Antibody variants against fluoroacetyl-CoA thioesterase

The target is fluoroacetyl-CoA thioesterase from Actinomycetes. The site is a surface formed mostly of β-strands, with a few loop residues, and the binder is an antibody Fv. All structures and binding outcomes described here are computed, and none has been measured.

Target sequence: MKVQPGLSAEFRVEVGATDTAVAVGSGDVAVLATPRVVALAEHATVLALRGRLSSAQTSVGIEVSVRHRRPSPPGTVLTVAARLAEVDGPRLAFRVVVHDGDLPVADGTIRRTIVDRASFLARAGER

Starting Fv: VH: QVQLVQSGAEVKKPGASVKVSCKAFGYTFTDYLIHWVRQAPGQGLEWVGWINPDNDNTNYAQKFQGRVTMTRDTSISTAYMELSRLRSDDTAVYYCARGDVETYIIDIWGQGTMVTVSS VL: DIQMTQSPSSVSASVGDRVTIACRASESIFTLLNWYQQRPGKAPQLLIYAASTLQSGVPSRFSGSGSGTDFTLTINSLQPEDFATYYCQQSWSTQLTFGGGTKLEIK

Predicted structure:
């Protein structure tokens, strides 16, 4: 399996009441929370890598730079997409976008790194 | 002053190779992609590919796969494009251009290098 | 590859006119579309990126709009220095593609 620039994924999702800033504790209004925007964008990066890693590998997020430009109330249907722009050894840089139809909602860059699954989990458990 | 300065015009025969250079000034060479874009006389712009000077990764347009090689020398902030097995329809101005690694927005262009392929 | 189709291929207009140039992508590129201006004998210059954001130093008479597959570049109050060829370019795909260009001639 090969991880190279051009891998992409796209999905649609409806904003739910549990995705709002008030629901997740990131603010006090009932619109899509910025942390949830980040989670959706990161999910698109995971989808873009589906089937491209060995069973011994996984990828982990290491850096997020996303601008949230437009509020989205519950019921909004979003298109979320990611494209792998650059690969540097195990380090991956994705361009991500979130749209409500033709309206830009968010965009940015998400970085992930490919790791050995067992080694990563073992190191995370060490005190 | 950010700029890209390219090597001079080339005249080649069909079947030969050409190597065009592109020297970067005024910015950190390894922070940006270098794109190559060509323009045949009286025609539009055609993307050839990019190189990432930081890690030597390349991405070529499918049309040029197997005929183009992009390289760089980070010690002199210079990128190169070599096009092999030239034919008359490769006659064009070849531009290098700086682009953002993630967005691919191209913001600075070299002056262009005319490559003429004639028998 | 994502095909980019520009129209018209050329246009003649007078100083002070409003000119609109269209660019269509064969599939959605969201807002990842750039516009370049190329004056005769010169290298292209970035004019607009991300569909609607003007590059630093570009006059406000230029504007861009669109998302998905349909995009426009508008020049309000055309000036003599706007005589040039204009290219759109998508940067969503890693196989970057340009439109065929629109040559703007000043009457």
């Amino acid at each position: 399996m090969k991880v190279q620039p051009g891998l992409s994924a796209e999905f649609r999702v409806e904003v739910g009441a549990t995705d709002t800033a008030v629901a997740v504790g990131s603010g006090d209004v009932a619109v899509l929370a910025t942390p949830r925007v980040v989670a959706l964008a990161e999910h698109a990066t995971v989808l873009a890598l589906r089937g491209r890693l060995s069973s011994a590998q996984t990828s982990v997020g290491i850096e997020v730079s996303v601008r949230h430009r437009r509020p989205s109330p519950p019921g909004t249907v979003l298109t979320v997409a990611a494209r792998l722009a650059e690969v540097d050894g195990p380090r991956l840089a994705f361009r991500v976008v979130v749209h409500d139809g033709d309206l830009p909602v968010a965009d940015g860059t998400i970085r992930r790194t490919i790791v050995d699954r067992a080694s990563f989990l073992a190191r995370a458990g060490e005190r | 002053q950010v700029q890209l300065v390219q090597s001079g015009a080339e005249v080649k025969k069909p079947g030969a190779s050409v190597k065009v250079s592109c020297k970067a000034f005024g910015y950190t060479f390894t922070d940006y992609l270098i794109h190559w874009v060509r323009q045949a006389p009286g025609q539009g712009l055609e993307w050839v590919g990019w190189i990432n000077p930081d890690n030597d990764n390349t991405n070529y347009a499918q049309k040029f796969q197997g005929r183009v090689t992009m390289t760089r020398d980070t010690s002199i902030s210079t990128a190169y494009m070599e096009l092999s097995r030239l034919r008359s329809d490769d006659t064009a101005v070849y531009y290098c251009a700086r682009g953002d690694v993630e967005t691919y927005i191209i913001d600075i262009w070299g002056q262009g290098t005319m490559v003429t392929v004639s028998s | 590859d994502i095909q980019m189709t520009q129209s018209p291929s050329s246009v003649s207009a007078s100083v002070g006119d409003r000119v609109t140039i269209a660019c269509r992508a064969s599939e959605s590129i969201f807002t990842l579309l750039n516009w370049y201006q190329q004056r005769p004998g010169k290298a292209p210059q970035l004019l607009i990126y991300a569909a609607s954001t003007l590059q630093s130093g570009v006059p406000s008479r230029f504007s861009g709009s669109g998302s998905g597959t349909d995009f426009t570049l508008t020049i309000n109050s055309l000036q003599p220095e706007d005589f040039a060829t204009y290219y759109c370019q998508q940067s969503w795909s890693t196989q970057l593609t340009f439109g065929g260009g629109t040559k703007l001639e000043i009457k």

Binder residues carry H: or L: for the heavy or light chain, and target residues have no prefix. Numbering is sequential along each chain. Each variant is made from the current lead, initially the starting Fv.

The first variant combines H:E102→I and H:Y104→R. The glutamate touches R83, A93 and T109 and forms a salt bridge with R111, while the tyrosine lies against R83 and A85 and hydrogen-bonds to the A85 backbone. With both swaps applied, predicted binding falls sharply. The model cannot place this variant reliably, so no contacts explain the loss.

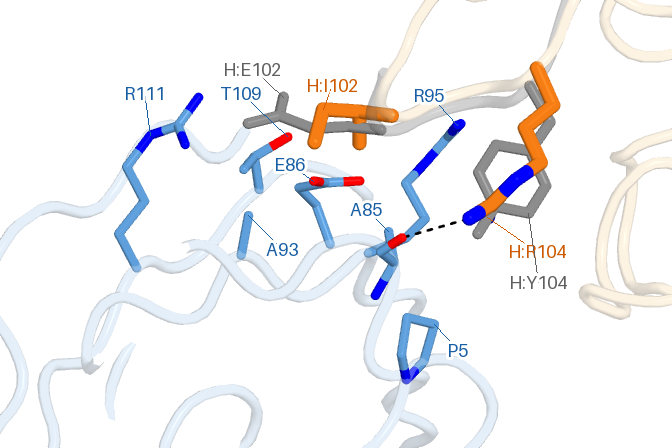
H:E102→I and H:Y104→R near A85, R95 and R111, with old side chains gray, new ones orange and target residues blue. Dashes in these pictures mark polar contacts in a single prediction; the text follows the consensus of the predictions, so the two can differ.

H:E102→I is next made alone, again removing the partner of R111. Predicted binding is far above that of the start, and this variant becomes the current lead. Isoleucine keeps the backbone hydrogen bond to R83 and rests against A93, T109 and now R95. A nonpolar side chain probably suits this patch well enough to outweigh the lost salt bridge. The comparison also implicates H:Y104→R in the preceding loss.

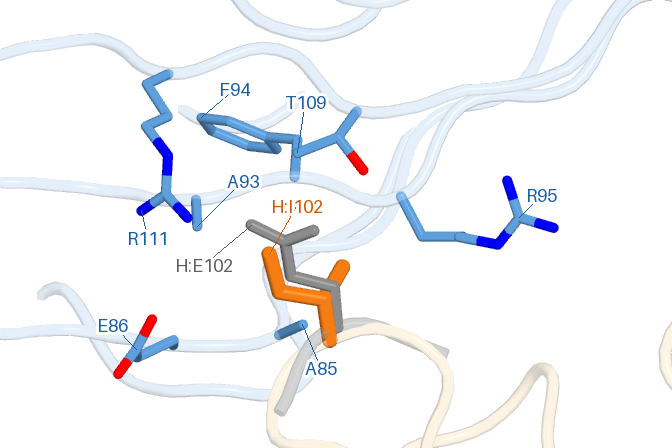
H:E102→I among A93, R95, T109 and R111.

L:T94→S trims a side chain that touches P5 and G6. Modelled affinity seems about the same, and the lead is unchanged. Serine only grazes these residues, suggesting that the threonine methyl contributes little.

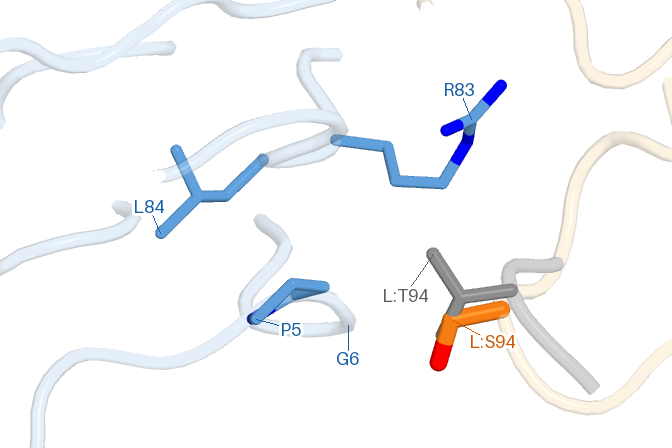
L:T94→S beside P5, G6 and R83.

Here H:T103→I and L:L32→Y are examined together. The threonine brushes R83 and R95, and the leucine leans on R95. Predicted binding is diminished. Tyrosine still meets R95 and isoleucine skims it, but H:I102 loses packing and its backbone hydrogen bond moves from R83 to R95. The added bulk may disturb the arrangement around these arginines.

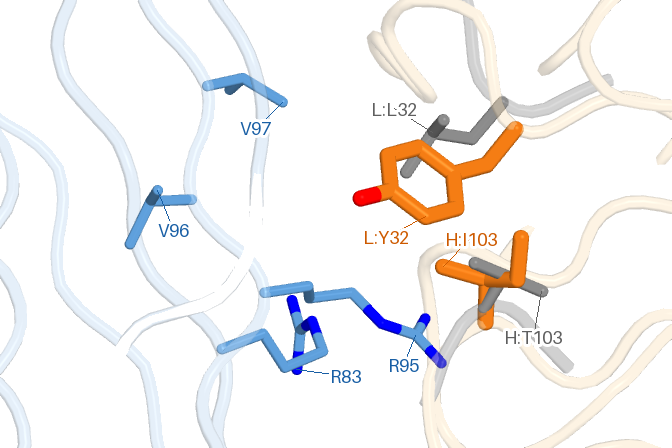
L:L32→Y and H:T103→I near R83 and R95.

The swap modelled next is H:I102→N, replacing the side chain that covers A93, R95 and T109. It appears to impair predicted binding severely. No dependable complex emerges, but asparagine plausibly offers neither the nonpolar surface of isoleucine nor the charge pairing of glutamate.

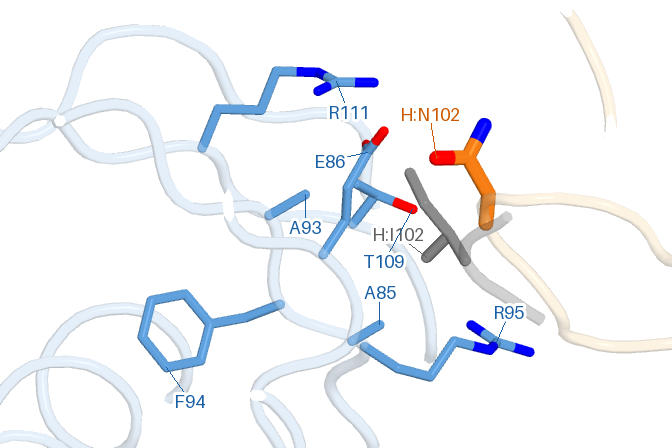
H:I102→N laid onto the earlier design's pose, near A93, R95 and T109.

H:I102→V with H:Y104→A shrinks both the residue over A93, R95 and T109 and the ring against R83 and A85. This variant is predicted to be much the weaker binder. Valine loses A93 and the bond to R83, and alanine makes no lasting contact. Lost packing is the likely cause, though the share of each swap is unknown.

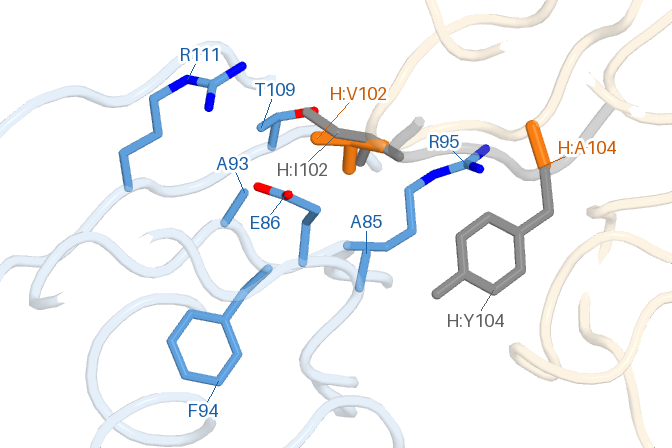
H:I102→V and H:Y104→A near A85, A93, R95 and T109.

H:T103→R and L:T31→I replace threonines in light contact with the target, the first at R83 and R95, the second at H99 and P104. If both are applied, binding is expected to drop steeply. Arginine meets R95 and isoleucine meets P104, while L:F30, L:S67 and L:W92 each lose some packing. A positive charge beside R95 may be unfavorable, but neither swap is isolated.

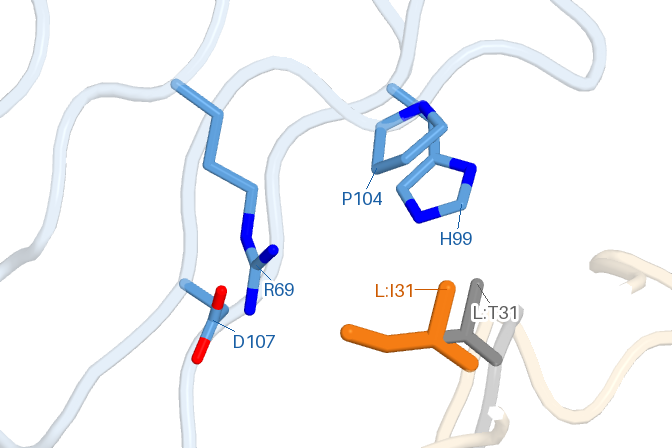
L:T31→I near H99 and P104.

H:Y104→H and L:T31→S alter the ring on R83 and A85 and the threonine near H99 and P104. Computed binding is far below that of the current lead. Serine gains a hydrogen bond to H99, but histidine holds no stable contact, and H:W50, H:V101 and H:I102 also lose interactions. The heavy chain seems less well seated.

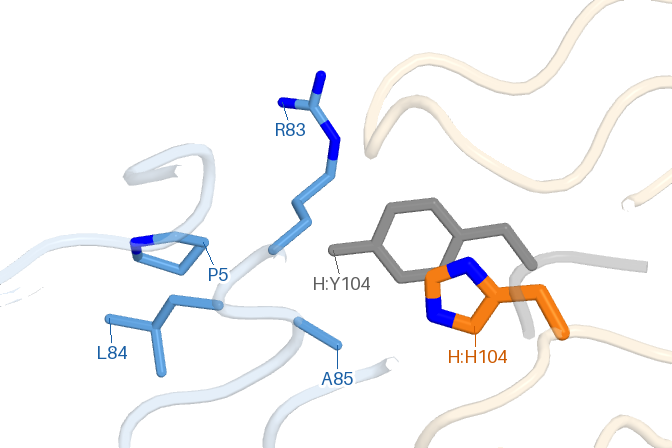
H:Y104→H near P5, R83 and A85.

H:T103→I alone enlarges the threonine that brushes R83 and R95. Its predicted affinity is lower than that of the current lead. Isoleucine makes firmer contact with R95, so the contacts do not explain the decline.

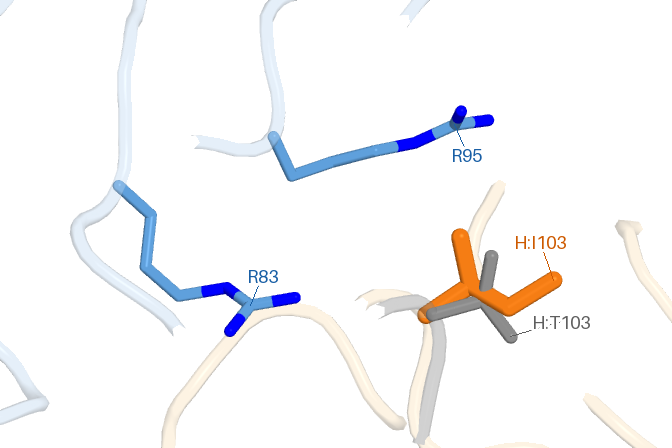
H:T103→I beside R83 and R95.

H:Y104→H is then examined by itself, replacing the tyrosine that bonds to the A85 backbone. Modelled binding is greatly diminished. Histidine scarcely reaches R83 and A85, the hydrogen bond disappears, and H:W50 leaves P5. The smaller ring is probably too short to provide both packing and bonding.

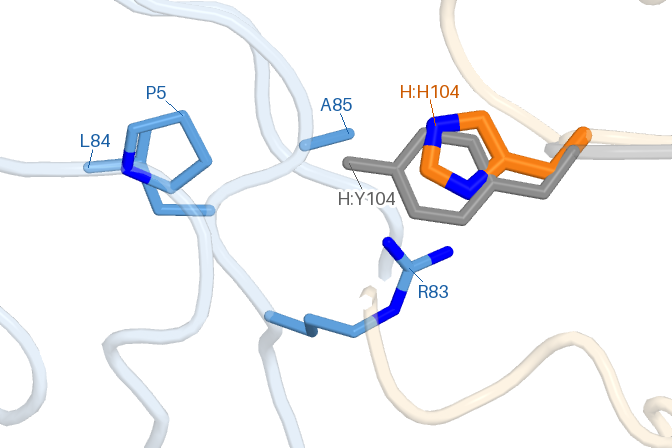
H:Y104→H with P5, R83, L84 and A85.

The next model pairs L:L32→E, at the leucine against R95, with L:T94→S, at the threonine against P5 and G6. The pair appears to enhance predicted binding, and both swaps enter the current lead. Glutamate forms a salt bridge with R95, and serine still touches P5. Since L:T94→S alone makes little difference, the new charge pair is the likelier source of the gain.

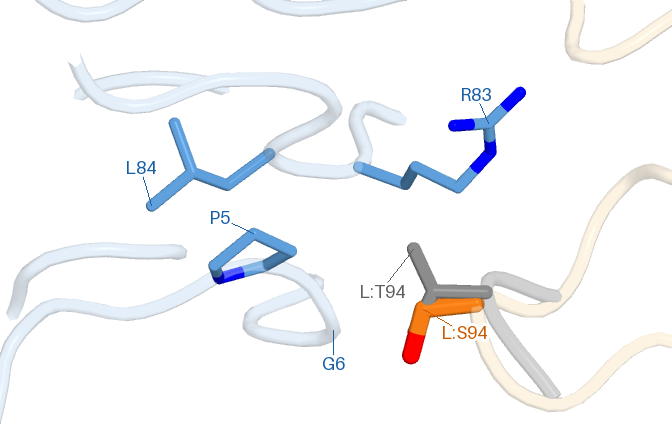
L:T94→S near P5 and G6.

L:I29→V shortens a residue with no persistent target contact. The variant is predicted to be neither stronger nor weaker, and it is not retained. Valine also stays clear of the target, which probably explains the indifference.

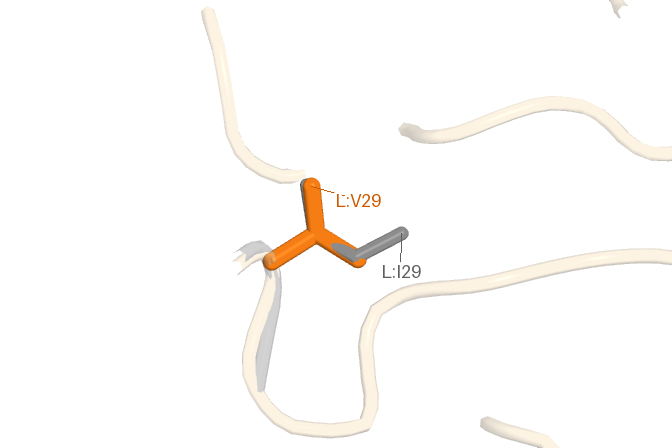
L:I29→V, with no target residue close enough to be drawn.

H:Y104→H is now combined with L:F30→Y. The tyrosine engages R83 and A85, and the phenylalanine lies across T79, A81, V97 and H99. With these swaps, predicted binding goes down. L:Y30 gains a hydrogen bond to E10 but loses T79, and histidine again lacks the A85 bond. The histidine could account for the decline, leaving the effect of L:F30→Y uncertain.

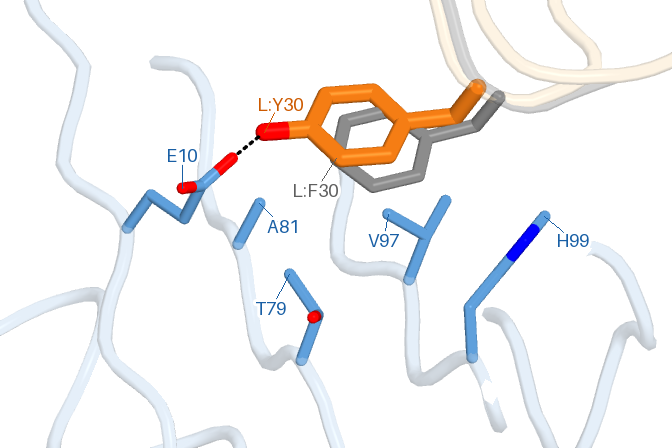
L:F30→Y among E10, T79, A81, V97 and H99.

H:D54→K and H:Y104→W change an aspartate with no stable contact in the current lead and the tyrosine on R83 and A85. Computed binding is up, and this variant becomes the current lead. Lysine forms salt bridges with E86 and D88, while tryptophan preserves the packing and the A85 backbone bond. Charge complementarity is a plausible reason, although the larger ring may also contribute.

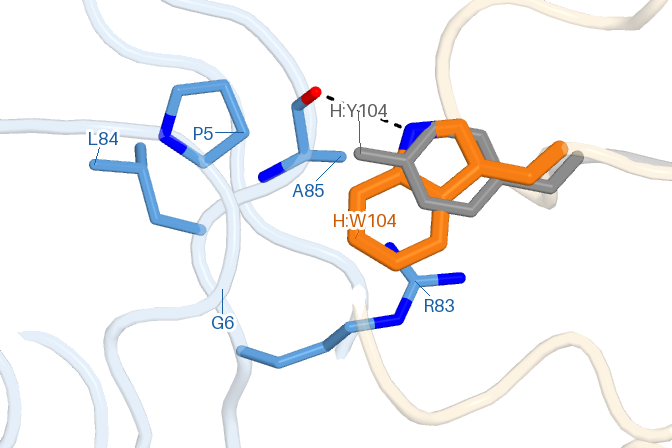
H:Y104→W near P5, R83 and A85.

H:N52→F and L:E32→G replace a hydrogen-bond partner of E86 and the salt-bridge partner of R95. Modelled affinity is lower than that of the current lead. Phenylalanine touches E86 without bonding, glycine offers R95 nothing, and H:K54 loses its bridge to E86. Polar losses on either chain could be responsible.

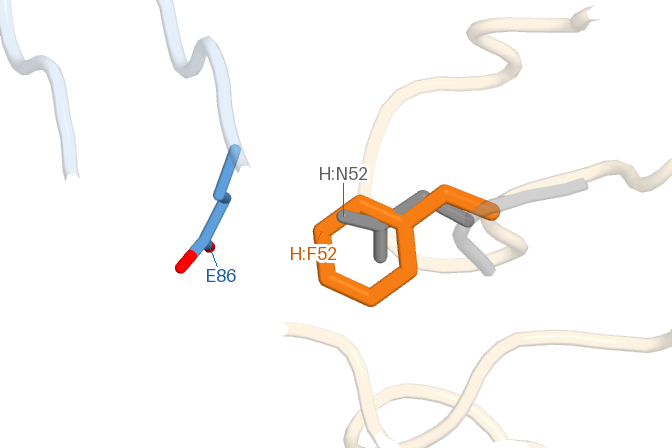
H:N52→F beside E86.

Here H:N55→S and L:W92→Y are examined. The asparagine bonds to D88 and the V87 backbone, and the tryptophan spans A81, A82, R83 and V97. Predicted binding is greatly reduced. Serine hardly reaches V87, tyrosine keeps only its backbone bond to R83, and H:N52 and H:K54 lose their acidic partners. Both replacements may be too small, but their effects cannot be separated.

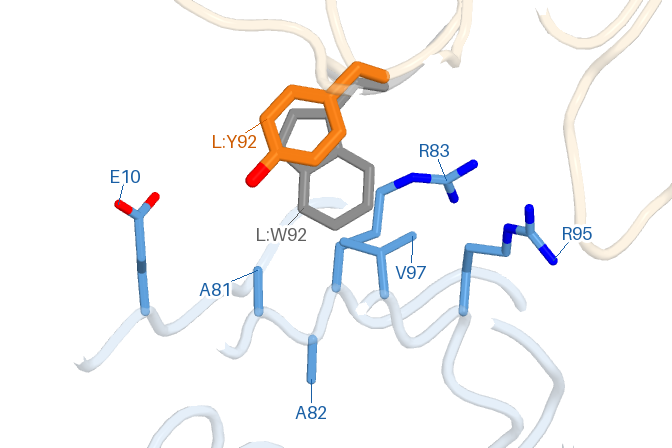
L:W92→Y near A81, A82, R83 and V97.

The best design overall carries H:D54→K, H:E102→I, H:Y104→W, L:L32→E and L:T94→S. It is predicted to bind far better than the start, and its interface is modelled with confidence.

Final Fv: VH: QVQLVQSGAEVKKPGASVKVSCKAFGYTFTDYLIHWVRQAPGQGLEWVGWINPKNDNTNYAQKFQGRVTMTRDTSISTAYMELSRLRSDDTAVYYCARGDVITWIIDIWGQGTMVTVSS VL: DIQMTQSPSSVSASVGDRVTIACRASESIFTELNWYQQRPGKAPQLLIYAASTLQSGVPSRFSGSGSGTDFTLTINSLQPEDFATYYCQQSWSSQLTFGGGTKLEIK

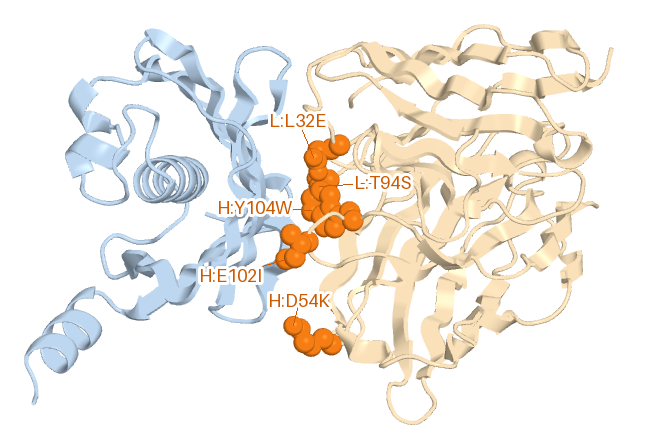
The final complex, with the target pale blue, the binder pale orange and side chains that differ from the start as orange spheres.

The predictions favor a nonpolar and aromatic core around R83 and A85. The clearest preferences are isoleucine at H:102, against A85, R95 and T109, and tyrosine or tryptophan at H:104, large enough to pack and to hydrogen-bond to the A85 backbone. L:W92 and L:F30 extend this core over A81 and V97. Around it, the favored designs place glutamate at L:32 opposite R95 and lysine at H:54 opposite E86 and D88, and keep the hydrogen-bonding asparagines at H:52 and H:55, although this evidence comes from paired swaps.

The predictions disfavor glutamate or asparagine at H:102, histidine or arginine at H:104, and isoleucine in place of threonine at H:103. Alanine at H:104, arginine at H:103 and tyrosine at L:92 are suspect on paired evidence only. Conservative trimming at L:29 and L:94 makes little predicted difference.